Biochemist: How does the starting minibinder sit on its target, the ricin B lectin domain-containing protein from Rhizoctonia solani?

Target: MSHHSLPAGTYMLKNVSTGTVLDLWNGQSAEGTAIQGFRSHGGDNQKWRLKYTGKGNQATLQNVKSGTYVGTQSNIQNSVKVVGSKTAVPLIIVAADKGFAVEAANHRLFVLDLKESNPANETPVIYYNNNATDNQKWQFISDK

Starting design: MEEIIAALKAWLKENDPDKDFGDVTVYETFTEDGIEIYRLLAEVKDDDDDIYFLAYEGYYDENGYQFKQL

Structural biologist: On the binder's third strand, Ile51 makes a backbone hydrogen bond with target Ser142, Asp50 and Tyr52 lie against target Ile141, and Phe53 nestles among target Leu6, Tyr11 and Phe100. Binder Tyr27 and Leu41 meet the target's N-terminal loop, while binder Leu70 reaches target Ala95 and Asp97. All structures and outcomes here are computed, with no experiment behind them.

Biochemist: That design is our template. Which way does binding move with p.Glu28Asp?

Structural biologist: Sharply downward, in the prediction. Glu28, on the binder's first strand, only grazes target Met1 and Ser2, yet shortening it leaves no reliable binding pose. Such faint contacts don't explain the loss.

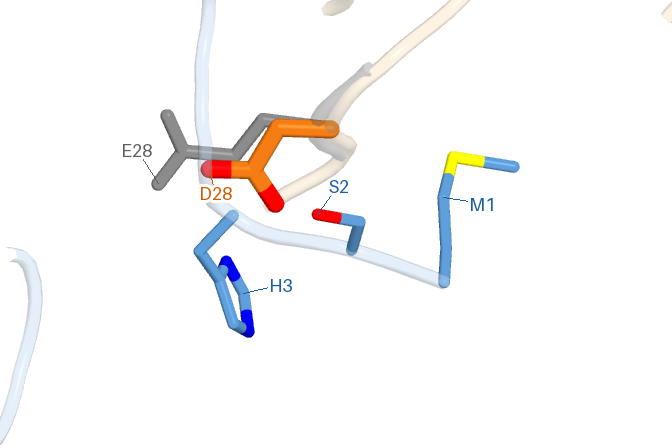
Binder p.Glu28Asp is overlaid on the earlier pose, old side chain gray and new orange, with target Met1, Ser2 and His3 blue. In every panel, a dashed line is a polar contact in that particular model; the text counts only contacts that most of the models share.

Biochemist: How would you categorise p.Val26Ile/p.Tyr52Phe?

Structural biologist: As affinity-neutral in the model, so the template stays. Ile26 newly brushes target Met1, and Phe52 keeps tyrosine's packing against target Gln139 and Ile141, suggesting the hydroxyl is dispensable.

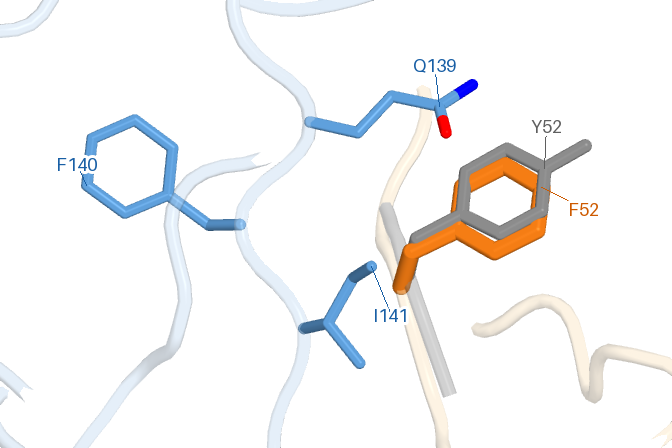
Binder p.Tyr52Phe is shown with target Gln139, Phe140 and Ile141.

Biochemist: I can only afford variants that improve binding. Does p.Ile51Leu/p.Leu70Arg qualify?

Structural biologist: It doesn't; predicted binding falls steeply. The old residues make backbone hydrogen bonds to target Ser142 and Asp97, whereas the variant cannot be placed confidently. Altered branching in the strand, the new terminal charge or both could be responsible.

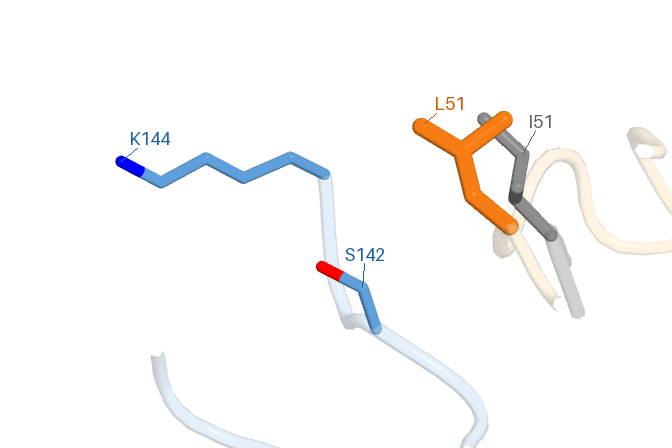
Binder p.Ile51Leu appears with target Ser142 and Lys144.

Biochemist: What is your estimate for p.Ile51Phe/p.Gln69His/p.Leu70Tyr?

Structural biologist: It likely maintains predicted binding, and isn't kept. Phe51 retains the backbone bond to target Ser142 and adds packing there, while His69, like glutamine, skims target Asp97. Tyr70 gains target Ala96 but loses the bond to target Asp97, so gains and losses may cancel.

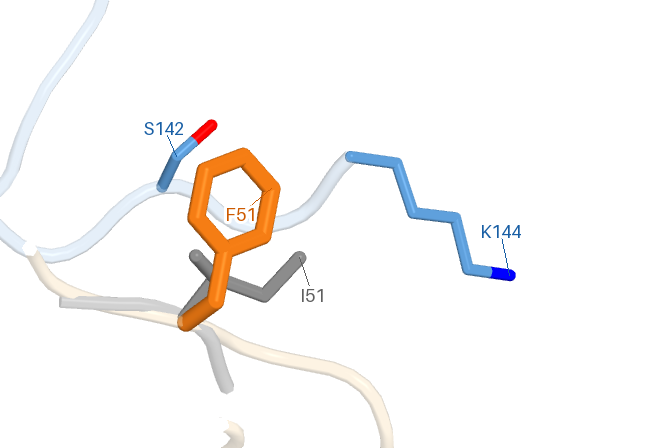
Binder p.Ile51Phe is drawn with target Ser142 and Lys144.

Biochemist: Does p.Tyr52Asn/p.Leu54Tyr impair binding?

Structural biologist: Yes, severely, the model says. Tyr52 rests on target Gln139 and Ile141, and Leu54 on target Lys98; afterwards no convincing pose emerges. Trading a ring for a small polar amide may cost packing, but the bulkier residue at 54 could also contribute.

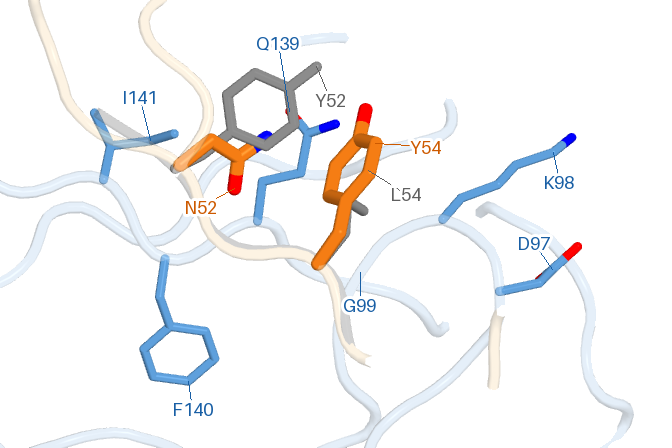
Binder p.Tyr52Asn/p.Leu54Tyr appears with target Lys98, Gln139 and Ile141.

Biochemist: Where does p.Met1Asp/p.Arg39His take binding?

Structural biologist: Upward, by prediction, and this becomes the template. Binder residue 1 brushes target Met1 before and after, and residue 39, on the second strand, has no stable target contact either way. The binder becomes more negative, but the contacts offer no explanation.

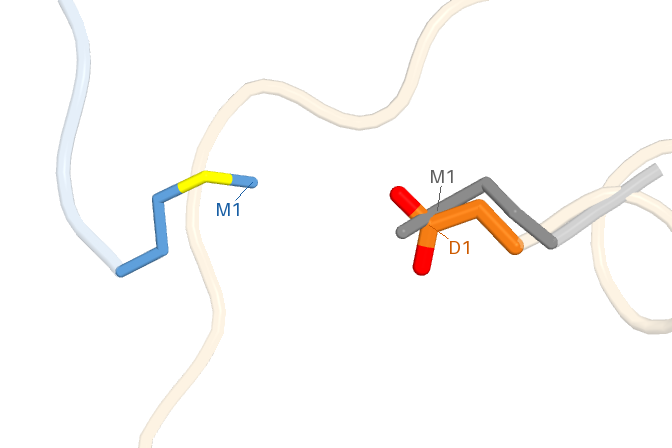
Binder p.Met1Asp is shown with target Met1.

Biochemist: Which category fits p.Leu41Gly?

Structural biologist: Strongly affinity-reducing, as computed. Leu41 leans on target Leu6 from the second strand; with glycine, the pose becomes uncertain. Glycine removes the hydrophobic side chain and may also loosen the strand.

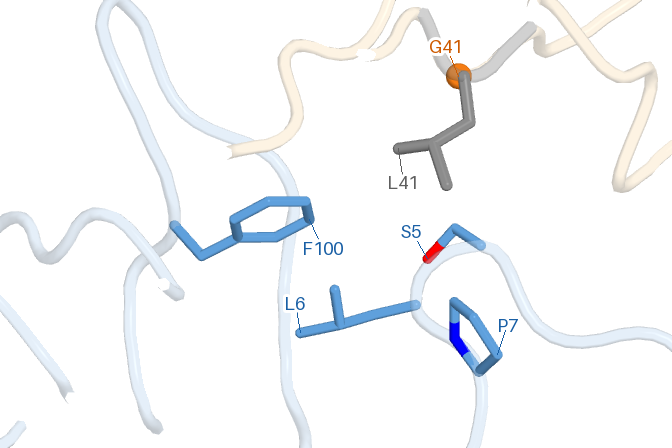
Binder p.Leu41Gly appears with target Ser5, Leu6, Pro7 and Phe100.

Biochemist: Does p.Leu70His earn a place in my budget?

Structural biologist: No, predicted binding drops. Histidine still meets target Ala95 but loses the backbone bond to target Asp97. That may matter, although the Tyr70 variant, with its accompanying substitutions, loses the same bond without an overall penalty.

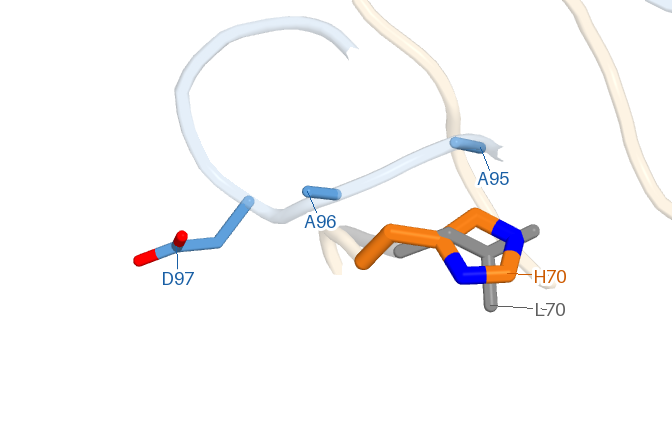
Binder p.Leu70His is drawn with target Ala95, Ala96 and Asp97.

Biochemist: Would p.Glu28Asp/p.Glu43Thr/p.Tyr60Lys improve, impair or maintain binding?

Structural biologist: It is expected to improve it, and all three join the template. Residue 28 shifts its light touch from target Ser2 to His3, and binder Tyr52 regains packing on target Ile141, which the preceding template lacks. Binder positions 43 and 60 have no lasting target contact before or after. Since p.Glu28Asp alone fares badly in round one, context seems important, and no single substitution gets the credit.

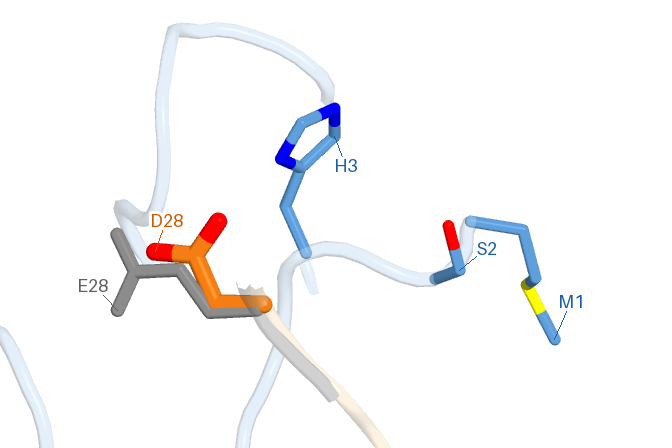
Binder p.Glu28Asp appears with target Met1, Ser2 and His3.

Biochemist: Is binding impaired by p.Leu41Phe/p.Tyr52Phe?

Structural biologist: Yes, the predicted loss is large. Phe52 preserves tyrosine's contacts, but Phe41 spreads beyond target Leu6 to Ser5 and Phe100, while binder Tyr27 loses target Ser5. I suspect the larger ring at 41 crowds this patch.

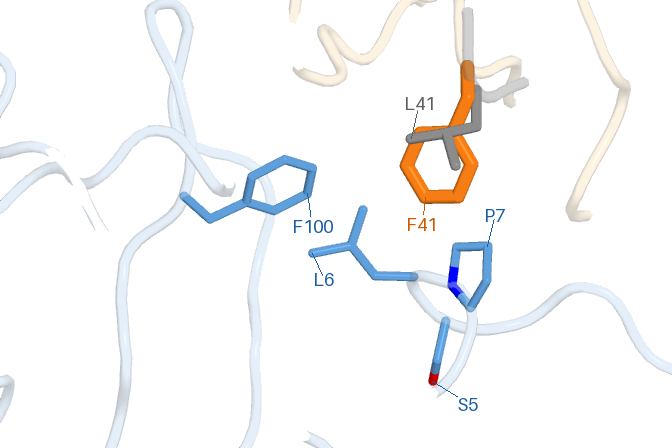
Binder p.Leu41Phe is shown with target Ser5, Leu6, Pro7 and Phe100.

Biochemist: In which direction does p.Tyr52Leu move binding?

Structural biologist: Downward, in the model. Leucine holds on to target Ile141 but no longer covers target Gln139. A flat aromatic ring probably spans those two strand residues better than a branched aliphatic chain.

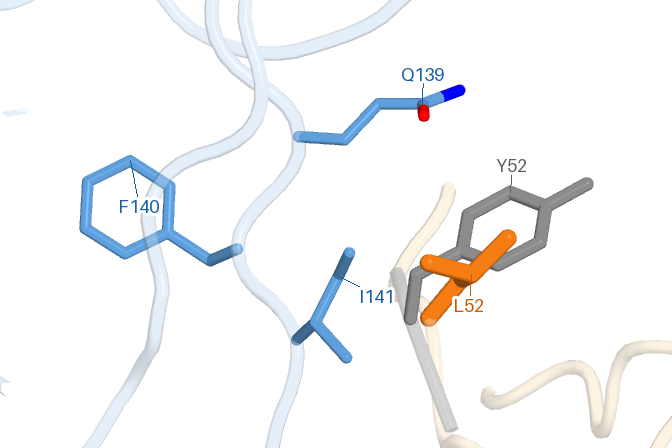
Binder p.Tyr52Leu appears with target Gln139, Phe140 and Ile141.

Biochemist: How do you classify p.Leu54Asp?

Structural biologist: As affinity-reducing, by prediction. In this template Leu54 lightly touches target Asp97 and Lys98, whereas aspartate makes no persistent contact, perhaps repelled by that Asp97. Binder Tyr52 also loses target Ile141, and a new hydrogen bond from binder Asp28 to target His3 apparently cannot compensate.

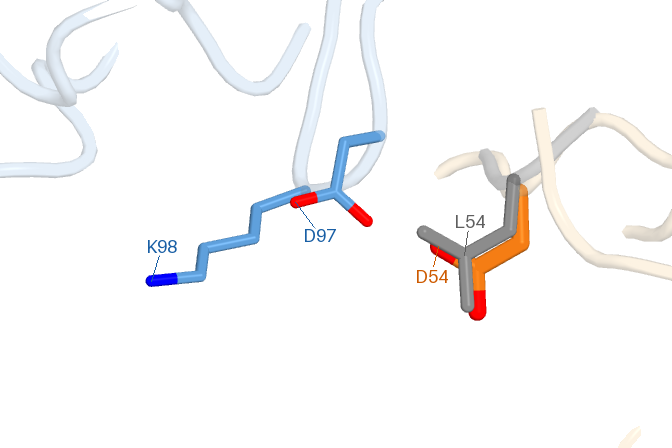
Binder p.Leu54Asp is drawn with target Asp97 and Lys98.

Biochemist: Would p.Leu41Phe/p.Phe53Val qualify for my budget?

Structural biologist: It wouldn't; computed binding plunges. Leu41 and Phe53 share target Leu6, and Phe53 also contacts target Pro7, Tyr11 and Phe100. The variant has no dependable pose, suggesting that a ring at 41 cannot replace the one at 53 in this hydrophobic cluster.

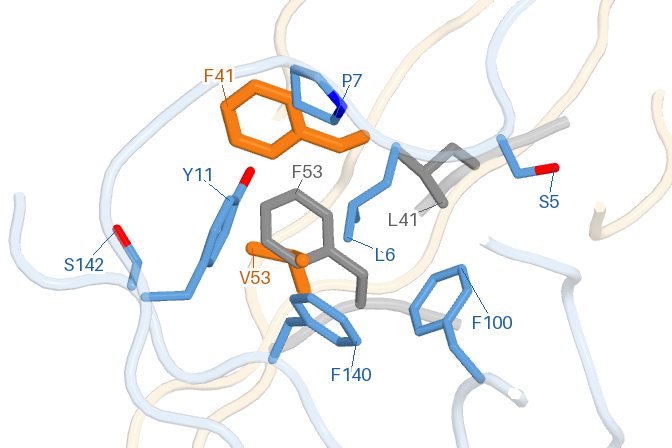
Binder p.Leu41Phe/p.Phe53Val appears with target Leu6, Pro7, Tyr11 and Phe100.

Biochemist: What do you expect from p.Tyr52Phe alone?

Structural biologist: Predicted binding is about the same, so tyrosine stays. Both rings cover target Gln139 and Ile141. Taken with the leucine result, this points to the ring as the useful feature, with little owed to the hydroxyl.

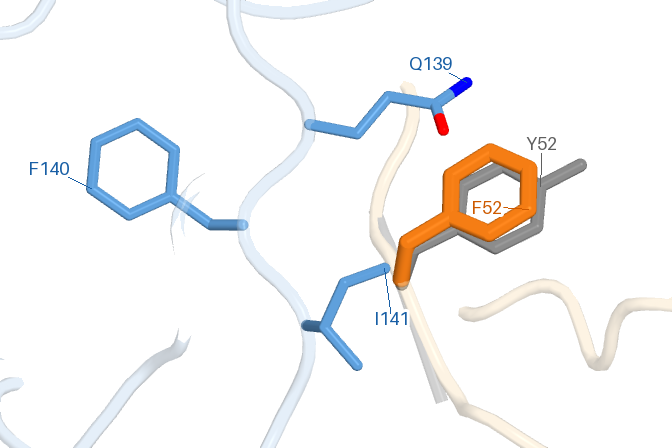
Binder p.Tyr52Phe is drawn with target Gln139, Phe140 and Ile141.

Biochemist: Does p.Gln69Ile impair binding?

Structural biologist: No, it greatly improves predicted binding and enters the template. On the fourth strand, isoleucine gives up glutamine's hydrogen bond to the backbone of target Asp97 but still packs against that residue. Elsewhere, binder Asp50 gains a salt bridge with target Lys144. Beta-branched side chains suit strands, so isoleucine may steady the sheet and help it seat.

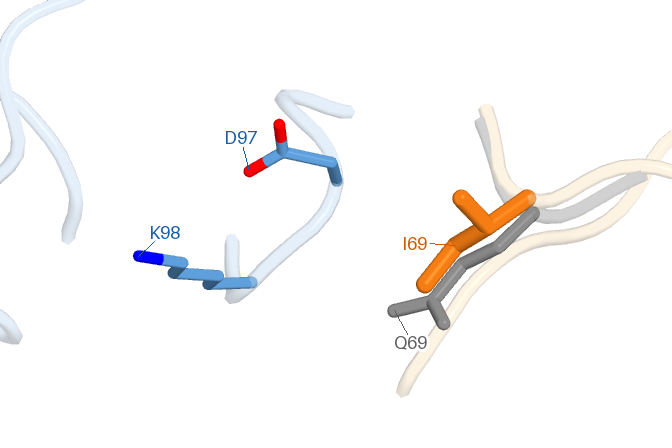
Binder p.Gln69Ile appears with target Asp97 and Lys98.

Biochemist: Which way does binding go with p.Asp28Asn/p.Ala55Trp?

Structural biologist: Far downward, as modelled. Asp28 rests against target His3, and Ala55 just reaches target Ala95 and Phe100; the variant finds no trustworthy pose. Tryptophan may be too large for that space, though losing the charge at 28 could matter too.

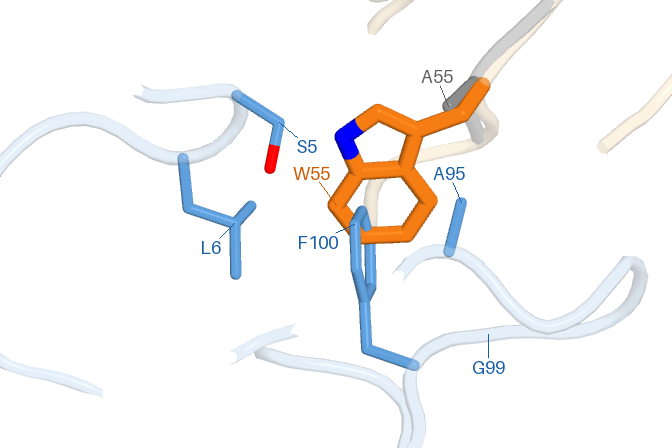
Binder p.Ala55Trp is overlaid on the earlier pose, with target Leu6, Ala95 and Phe100.

Biochemist: Is p.Leu41Ile/p.Phe53Val worth funding?

Structural biologist: No, predicted binding is much weaker. Residue 41 moves from target Ser5 and Leu6 to Pro7, and Val53 exchanges the ring's hydrophobic contacts for a backbone bond with target Phe140. Binder Tyr27 gains hydrogen bonds to the target's N-terminal loop, but the salt bridge to target Lys144 disappears, as does packing by binder Asp28 and Leu54. New hydrogen bonds seemingly cannot repay those losses.

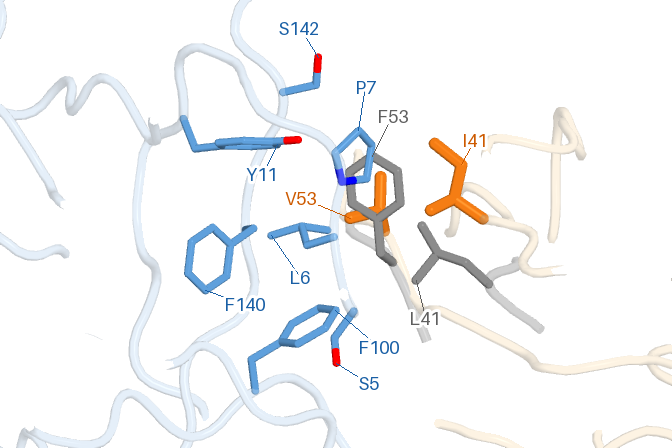
Binder p.Leu41Ile/p.Phe53Val is shown with target Leu6, Pro7, Tyr11, Phe100 and Phe140.

Biochemist: Which design comes out best overall?

Structural biologist: The one carrying p.Met1Asp/p.Glu28Asp/p.Arg39His/p.Glu43Thr/p.Tyr60Lys/p.Gln69Ile. Its interface is confidently modelled, and its predicted binding is far better than the starting design's.

Final design: DEEIIAALKAWLKENDPDKDFGDVTVYDTFTEDGIEIYHLLATVKDDDDDIYFLAYEGYKDENGYQFKIL

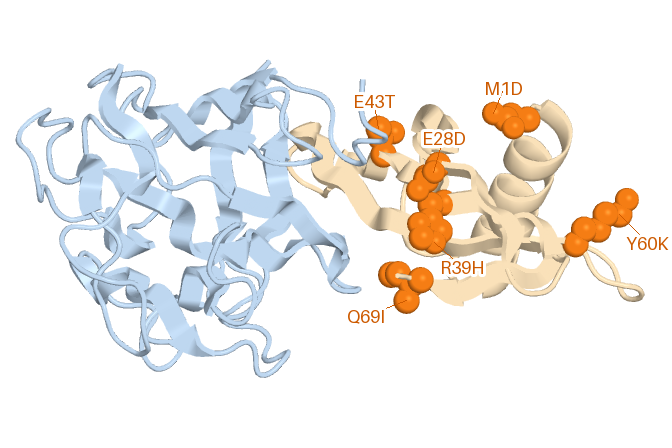
The final complex shows the target in pale blue and the binder in pale orange, with side chains that differ from the start as orange spheres.

Biochemist: So what does this target want from a binder?

Structural biologist: The predictions favor a hydrophobic centre, with binder Phe53 against target Leu6, Tyr11 and Phe100, and a medium-sized Leu41 beside it. Along the third strand, they favor an aromatic ring at 52 over target Gln139 and Ile141, backbone pairing from 51 to target Ser142, and leucine at 54 by target Lys98. At target Asp97, they prefer isoleucine at binder position 69, the only gain traced to a single substitution, with Leu70 supplying a backbone bond.

Around the rim, binder Tyr27 and Asp28 hold the target's N-terminal loop, while binder Asp46 and Asp50 form salt bridges with target Lys14 and Lys144, respectively, though no round varies those two acids. The predictions disfavor glycine at binder position 41, leucine at 52, aspartate at 54 and histidine at 70. Added bulk at 41 or 55 and valine at 53 also look unfavorable, although that evidence comes only from combined substitutions.